# Minibinder design against a LytR/CpsA/Psr C-terminal domain

The target is a LytR/CpsA/Psr regulator C-terminal domain-containing protein from Pseudonocardiales.

Target sequence: MAAPAPAPSGGGNGGSAARAGGGGTSVTQVPLRVYNNSTISGLATRAADDFRRAGWPIDEIGNYPHGIIPTTTVYYRPGTDEEAPAKALAERFGMRANPRFEGLQHATPGIIVIVTSDYGR

Starting binder: NKLLEKIIEKTKKKFKKAKSKKAKEKVIKEFEKEIKIHAKNKKERLYLLQALIQFIQALNPDV

All structures and effects on binding described here are computed, not measured in experiments.

## Helix 3 and the C-terminal tail

Round 1 makes L46I in the binder's helix 3, and predicted binding is reduced. Leucine and isoleucine both only graze target Ile68, so the contacts do not explain the loss. Isoleucine branches close to the backbone and may suit the helix less well. The starting design remains the running best.

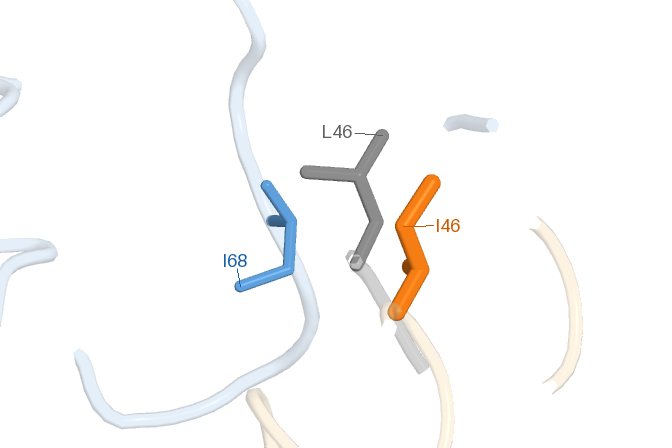
L46I beside target Ile68, with the old side chain in gray, the new one in orange and target residues in blue. In every panel, a dashed line is a polar contact in that particular model; the text goes by what most predictions agree on, which may be fewer bonds.

With I53V, further along helix 3, the modelled interface deteriorates in round 2. Both side chains rest against Ser38 in a target loop, but valine is a carbon smaller and probably fills the space less completely. Ile53 stays.

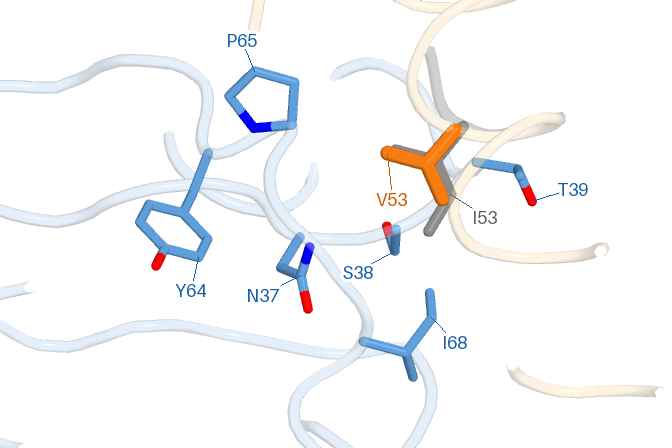
I53V with target Asn37, Ser38, Thr39, Tyr64, Pro65 and Ile68.

Round 3 tests V63I at the tip of the binder's tail, and the variant is predicted to bind more weakly. Val63 lies against target Ile61 and Gly62, while its backbone hydrogen-bonds to Asn36 and to the backbone of Leu43 and Ala44. Isoleucine cannot be placed reliably. Its extra carbon may crowd this site, and valine is kept.

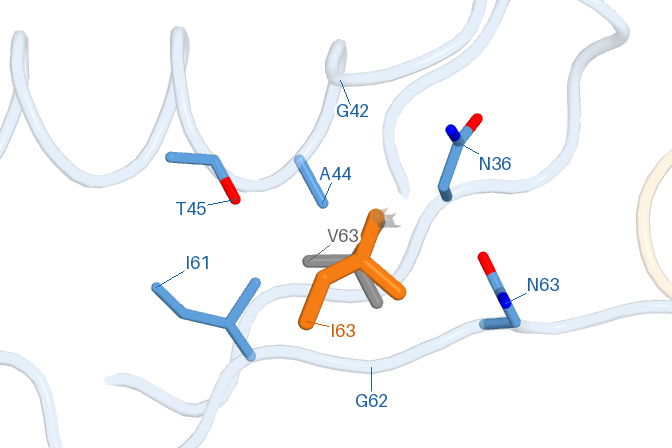
V63I among target Asn36, Ala44, Ile61, Gly62 and their neighbours.

In round 4, L46D+I56P in helix 3 is predicted to be strongly deleterious. Binder Leu46 only brushes target Ile68, whereas binder Ile56 sits against target Thr39. The variant's binding geometry is uncertain. Proline lacks the backbone NH needed within a helix, which makes it the likelier cause, but the two substitutions are not separated here. Both are dropped.

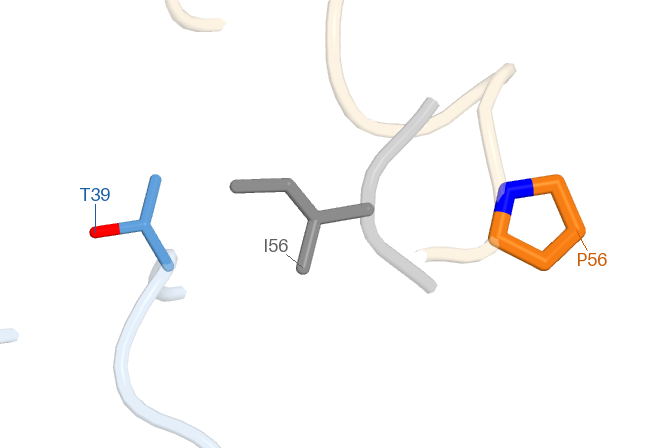
I56P near target Thr39, with the variant laid onto the earlier design's pose.

Round 5 introduces I53P, and predicted binding is greatly reduced. The original isoleucine covers target Ser38, while the proline variant has no dependable placement. Proline probably both removes useful bulk and distorts the middle of helix 3, so it is discarded.

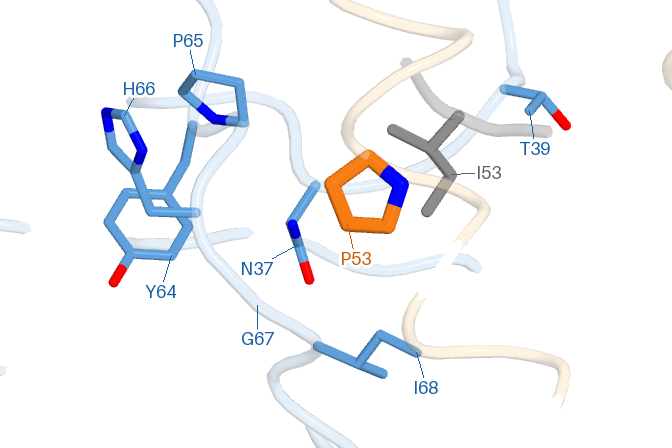
I53P with target Asn37, Thr39 and the loop from Tyr64 to Ile68.

P61I, in the tail, is predicted to bind far more weakly in round 6. The backbone of binder Pro61 hydrogen-bonds to target Asn63, and with isoleucine the bound arrangement becomes unclear. Isoleucine could offer the same backbone carbonyl, so what is missing may be the proline ring's restraint on the tail. The starting design is still the running best.

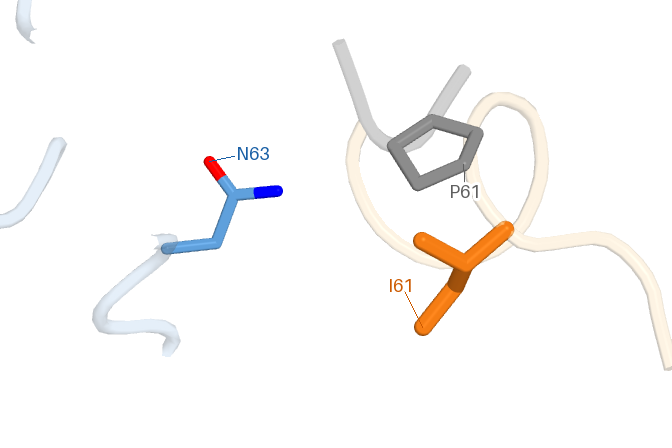
P61I near target Asn63, with the variant laid onto the earlier design's pose.

## The face that meets Thr39 and Ile68

Round 7 makes I56V in helix 3, and the modelled interface improves. Valine keeps isoleucine's contact with target Thr39, and binder Ile53 now also reaches target Asn37. The smaller side chain may let the helix settle closer to this loop. This variant becomes the running best.

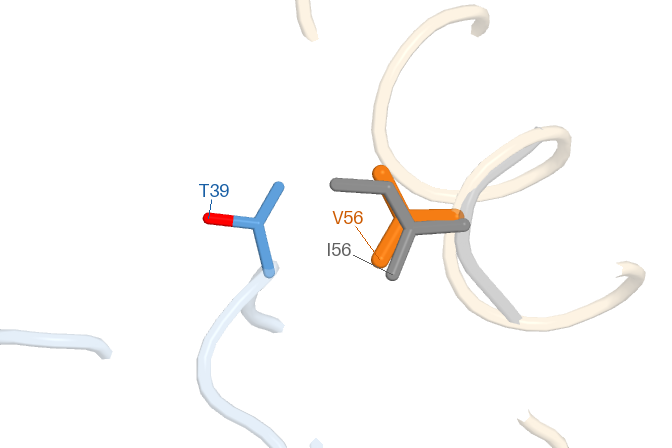
I56V next to target Thr39.

In round 8, the helix 3 pair Q50V+L52G is predicted to be deleterious. Val50 meets target Gly67 and Ile68 as glutamine does, but Gly52 gives up nearly all of leucine's contact with target Thr39. Binder Glu32 gains a hydrogen bond to Thr39, while binder Asn60 loses its bond to target Ser41. Lost packing and glycine's flexibility are plausible causes, though valine may contribute. Neither substitution is kept.

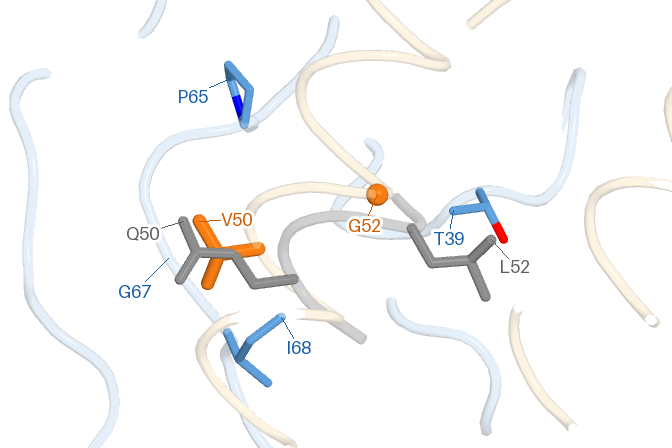
Q50V+L52G with target Thr39, Pro65, Gly67 and Ile68.

L46F leaves predicted binding essentially unchanged in round 9. The aromatic ring makes fuller contact with target Ile68 than leucine does, and binder Gln50 gains a hydrogen bond to the backbone of target Gly67. These additions bring no clear benefit, and the running best keeps Leu46.

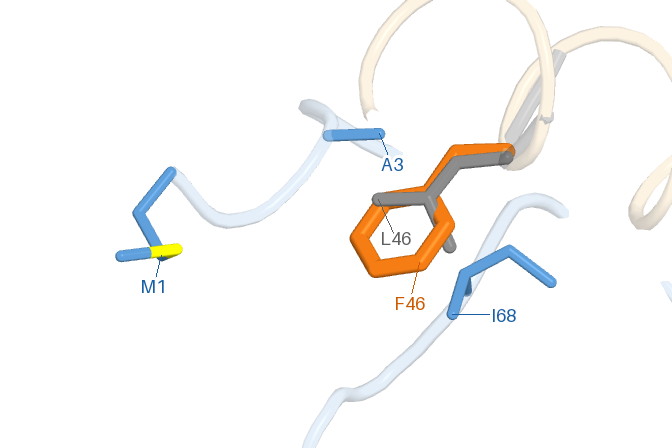
L46F with target Ile68, Met1 and Ala3, the old binder laid onto the new pose.

Round 10 combines V56R+N60E, in helix 3 and the tail, and the variant is predicted to bind more weakly. Arg56 still lies against target Thr39, but Glu60 only skims target Ser41, to which asparagine is hydrogen-bonded. Arginine may be too long for a site that favors valine over isoleucine, or glutamate may be poorly placed for the serine. The pair is set aside without showing which matters more.

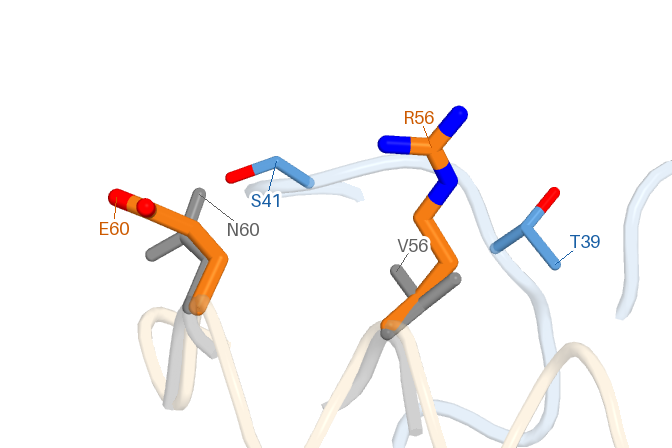
V56R+N60E beside target Thr39 and Ser41.

## Helix 1, helix 3 and the contacts around Ser41

With L4F+L46D in round 11, predicted binding is improved. Position 4, in helix 1, makes no lasting contact with the target as either residue. Asp46 lies against target Ile68 more fully than leucine does, although a carboxylate is no natural partner for a hydrocarbon side chain.

Elsewhere, binder Ile28 gains contact with target Thr39, and binder Gln57 with target Pro65. Binder Ile53 loses target Asn37, and the bond from binder Asn60 to target Ser41 disappears. This suggests a shift in how the binder sits, which cannot be assigned to either substitution. Both enter the running best, and their tolerance supports proline as the problem in round 4.

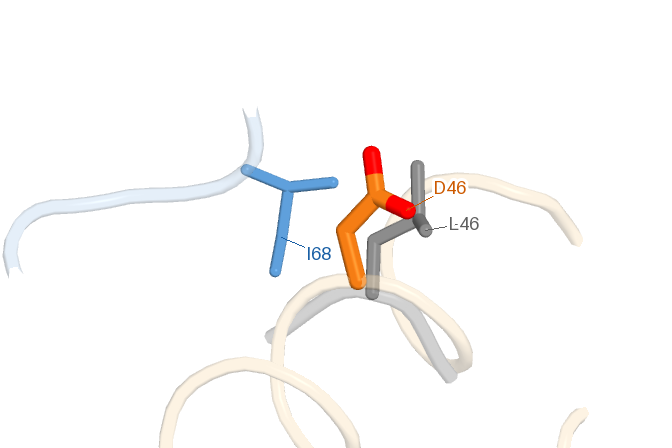
L46D next to target Ile68.

Round 12 tests Q50L in helix 3, which is predicted to be beneficial. Leucine meets the same target residues as glutamine, Gly67 and Ile68, and its nonpolar side chain probably matches them better. The gain comes even though binder Gln57 loses contact with target Pro65 and binder Pro61 loses its backbone bond to target Asn63. That bond therefore seems dispensable. Leu50 is carried forward.

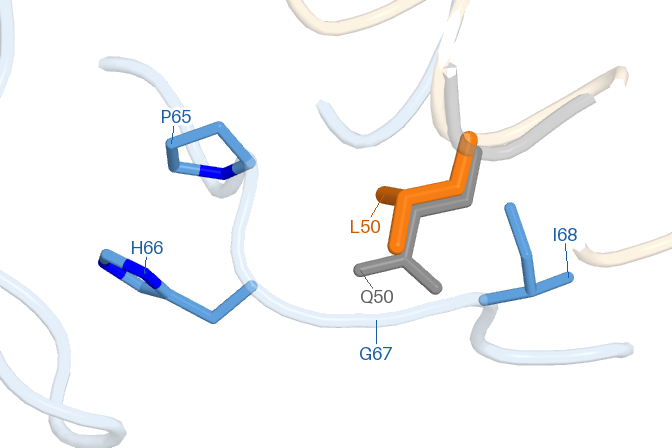
Q50L against target Pro65, His66, Gly67 and Ile68.

The modelled interface deteriorates with D62N, the tail substitution of round 13. Binder Asp62 hydrogen-bonds to target Ser41, whereas asparagine only lightly contacts Ser41 and Gly42. A charged carboxylate is generally a stronger acceptor than an amide, which may account for the difference. Binder Pro61 regains its bond to target Asn63, but binder Ile28 loses target Thr39. Asp62 stays.

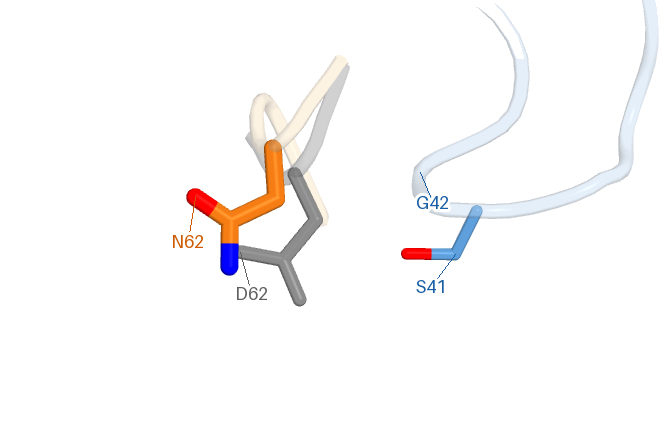
D62N beside target Ser41 and Gly42.

Round 14 makes F15Y+L49Q, and the variant is predicted to bind more tightly. Neither aromatic residue at position 15, in helix 1, contacts the target consistently. In helix 3, Gln49 rests against target Ile68 as leucine does. The backbone of binder Val63 loses its bond to target Leu43. These contacts do not explain the gain, and neither substitution is tested alone. Both join the running best.

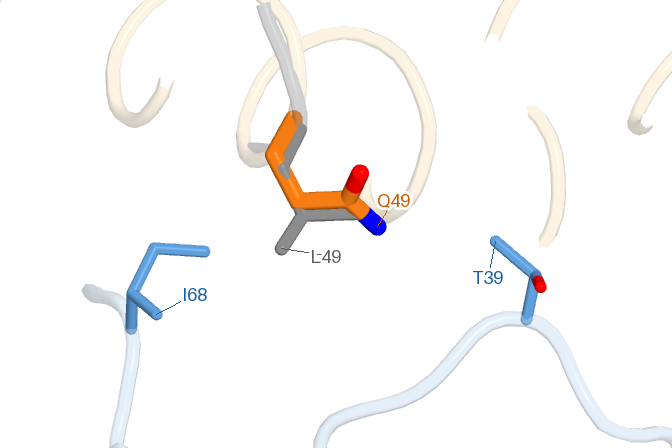
L49Q with target Thr39 and Ile68.

In round 15, the reversal D46L is predicted to be neutral. Leucine and aspartate both contact target Ile68, so the charge appears unimportant in this background. That hints at a role for Phe4 in round 11, perhaps through the binder's own fold, but other positions have changed since. The running best retains Asp46.

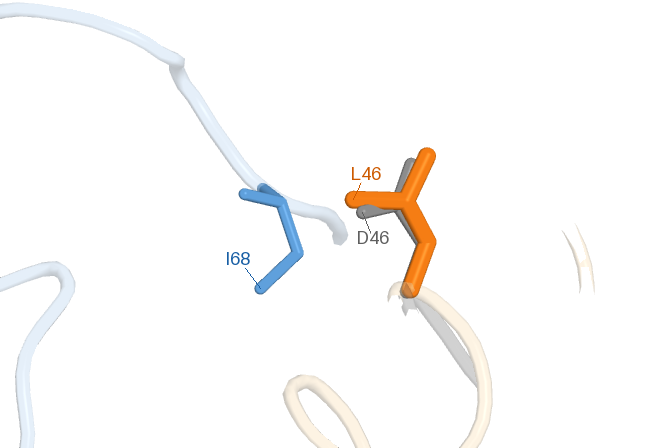
D46L next to target Ile68.

Predicted binding is about the same with K43E+L59V in round 16. Both positions are in helix 3, and neither has a persistent target contact before or after substitution. That probably explains why a charge reversal and a smaller side chain together have so little effect. The pair is not adopted.

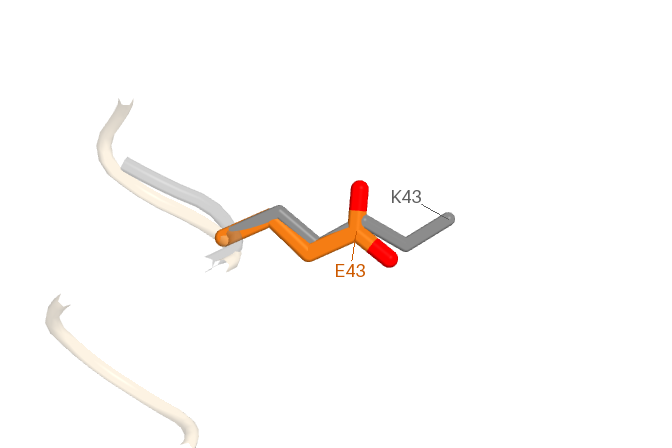
K43E, with the old binder laid onto the new pose and no target residue close enough to draw.

## The whole interface

The best design comes from round 14 and carries L4F+F15Y+L46D+L49Q+Q50L+I56V. It is predicted to bind far more tightly than the starting design, and its interface is modelled with confidence.

Final binder: NKLFEKIIEKTKKKYKKAKSKKAKEKVIKEFEKEIKIHAKNKKERDYLQLALIQFVQALNPDV

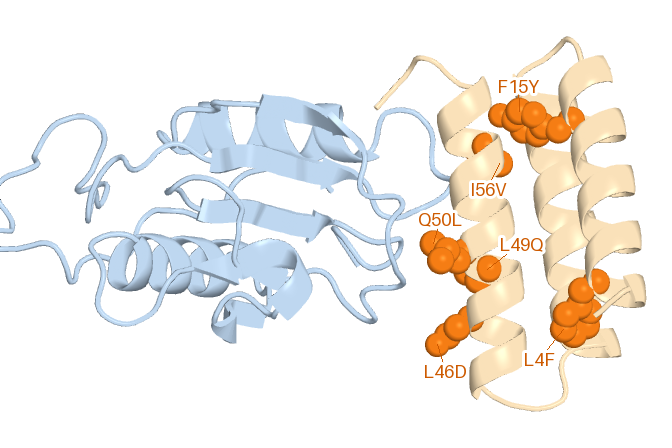
The final complex, with the target in pale blue, the binder in pale orange and side chains that differ from the start as orange spheres.

## What the target wants

The predictions favor an unbroken helix 3 laid across two target loops. At the first, binder Ile53 covers target Ser38, while binder Leu52, Val56 and Ile28 (from helix 2) surround target Thr39. These nonpolar contacts are sensitive to size: position 53 prefers isoleucine to valine, and position 56 prefers the reverse.

At the second loop, binder Leu50 covers target His66, Gly67 and Ile68 and is favored over glutamine. Positions 46 and 49 also meet Ile68 but accept polar side chains. At 46, aspartate and phenylalanine each roughly match leucine, while isoleucine falls short.

Binder Gln54 and Gln57 supply hydrogen bonds to the target backbone, the former at Pro65 and the latter at Asn36 and Ser38. Neither is varied, so their importance is inferred from contacts alone.

In the tail, the predictions favor proline at 61 and aspartate at 62, which bonds to target Ser41, as binder Asn60 also does in the final model. Position 63 favors valine, with its side chain against target Ile61 and Gly62 and its backbone bonded to target Asn36 and Ala44.

The predictions argue against proline within helix 3, isoleucine at 61 or 63, and removing the charge at 62. Glycine at 52, arginine at 56 and glutamate at 60 also deserve caution, although each appears only as part of a deleterious pair.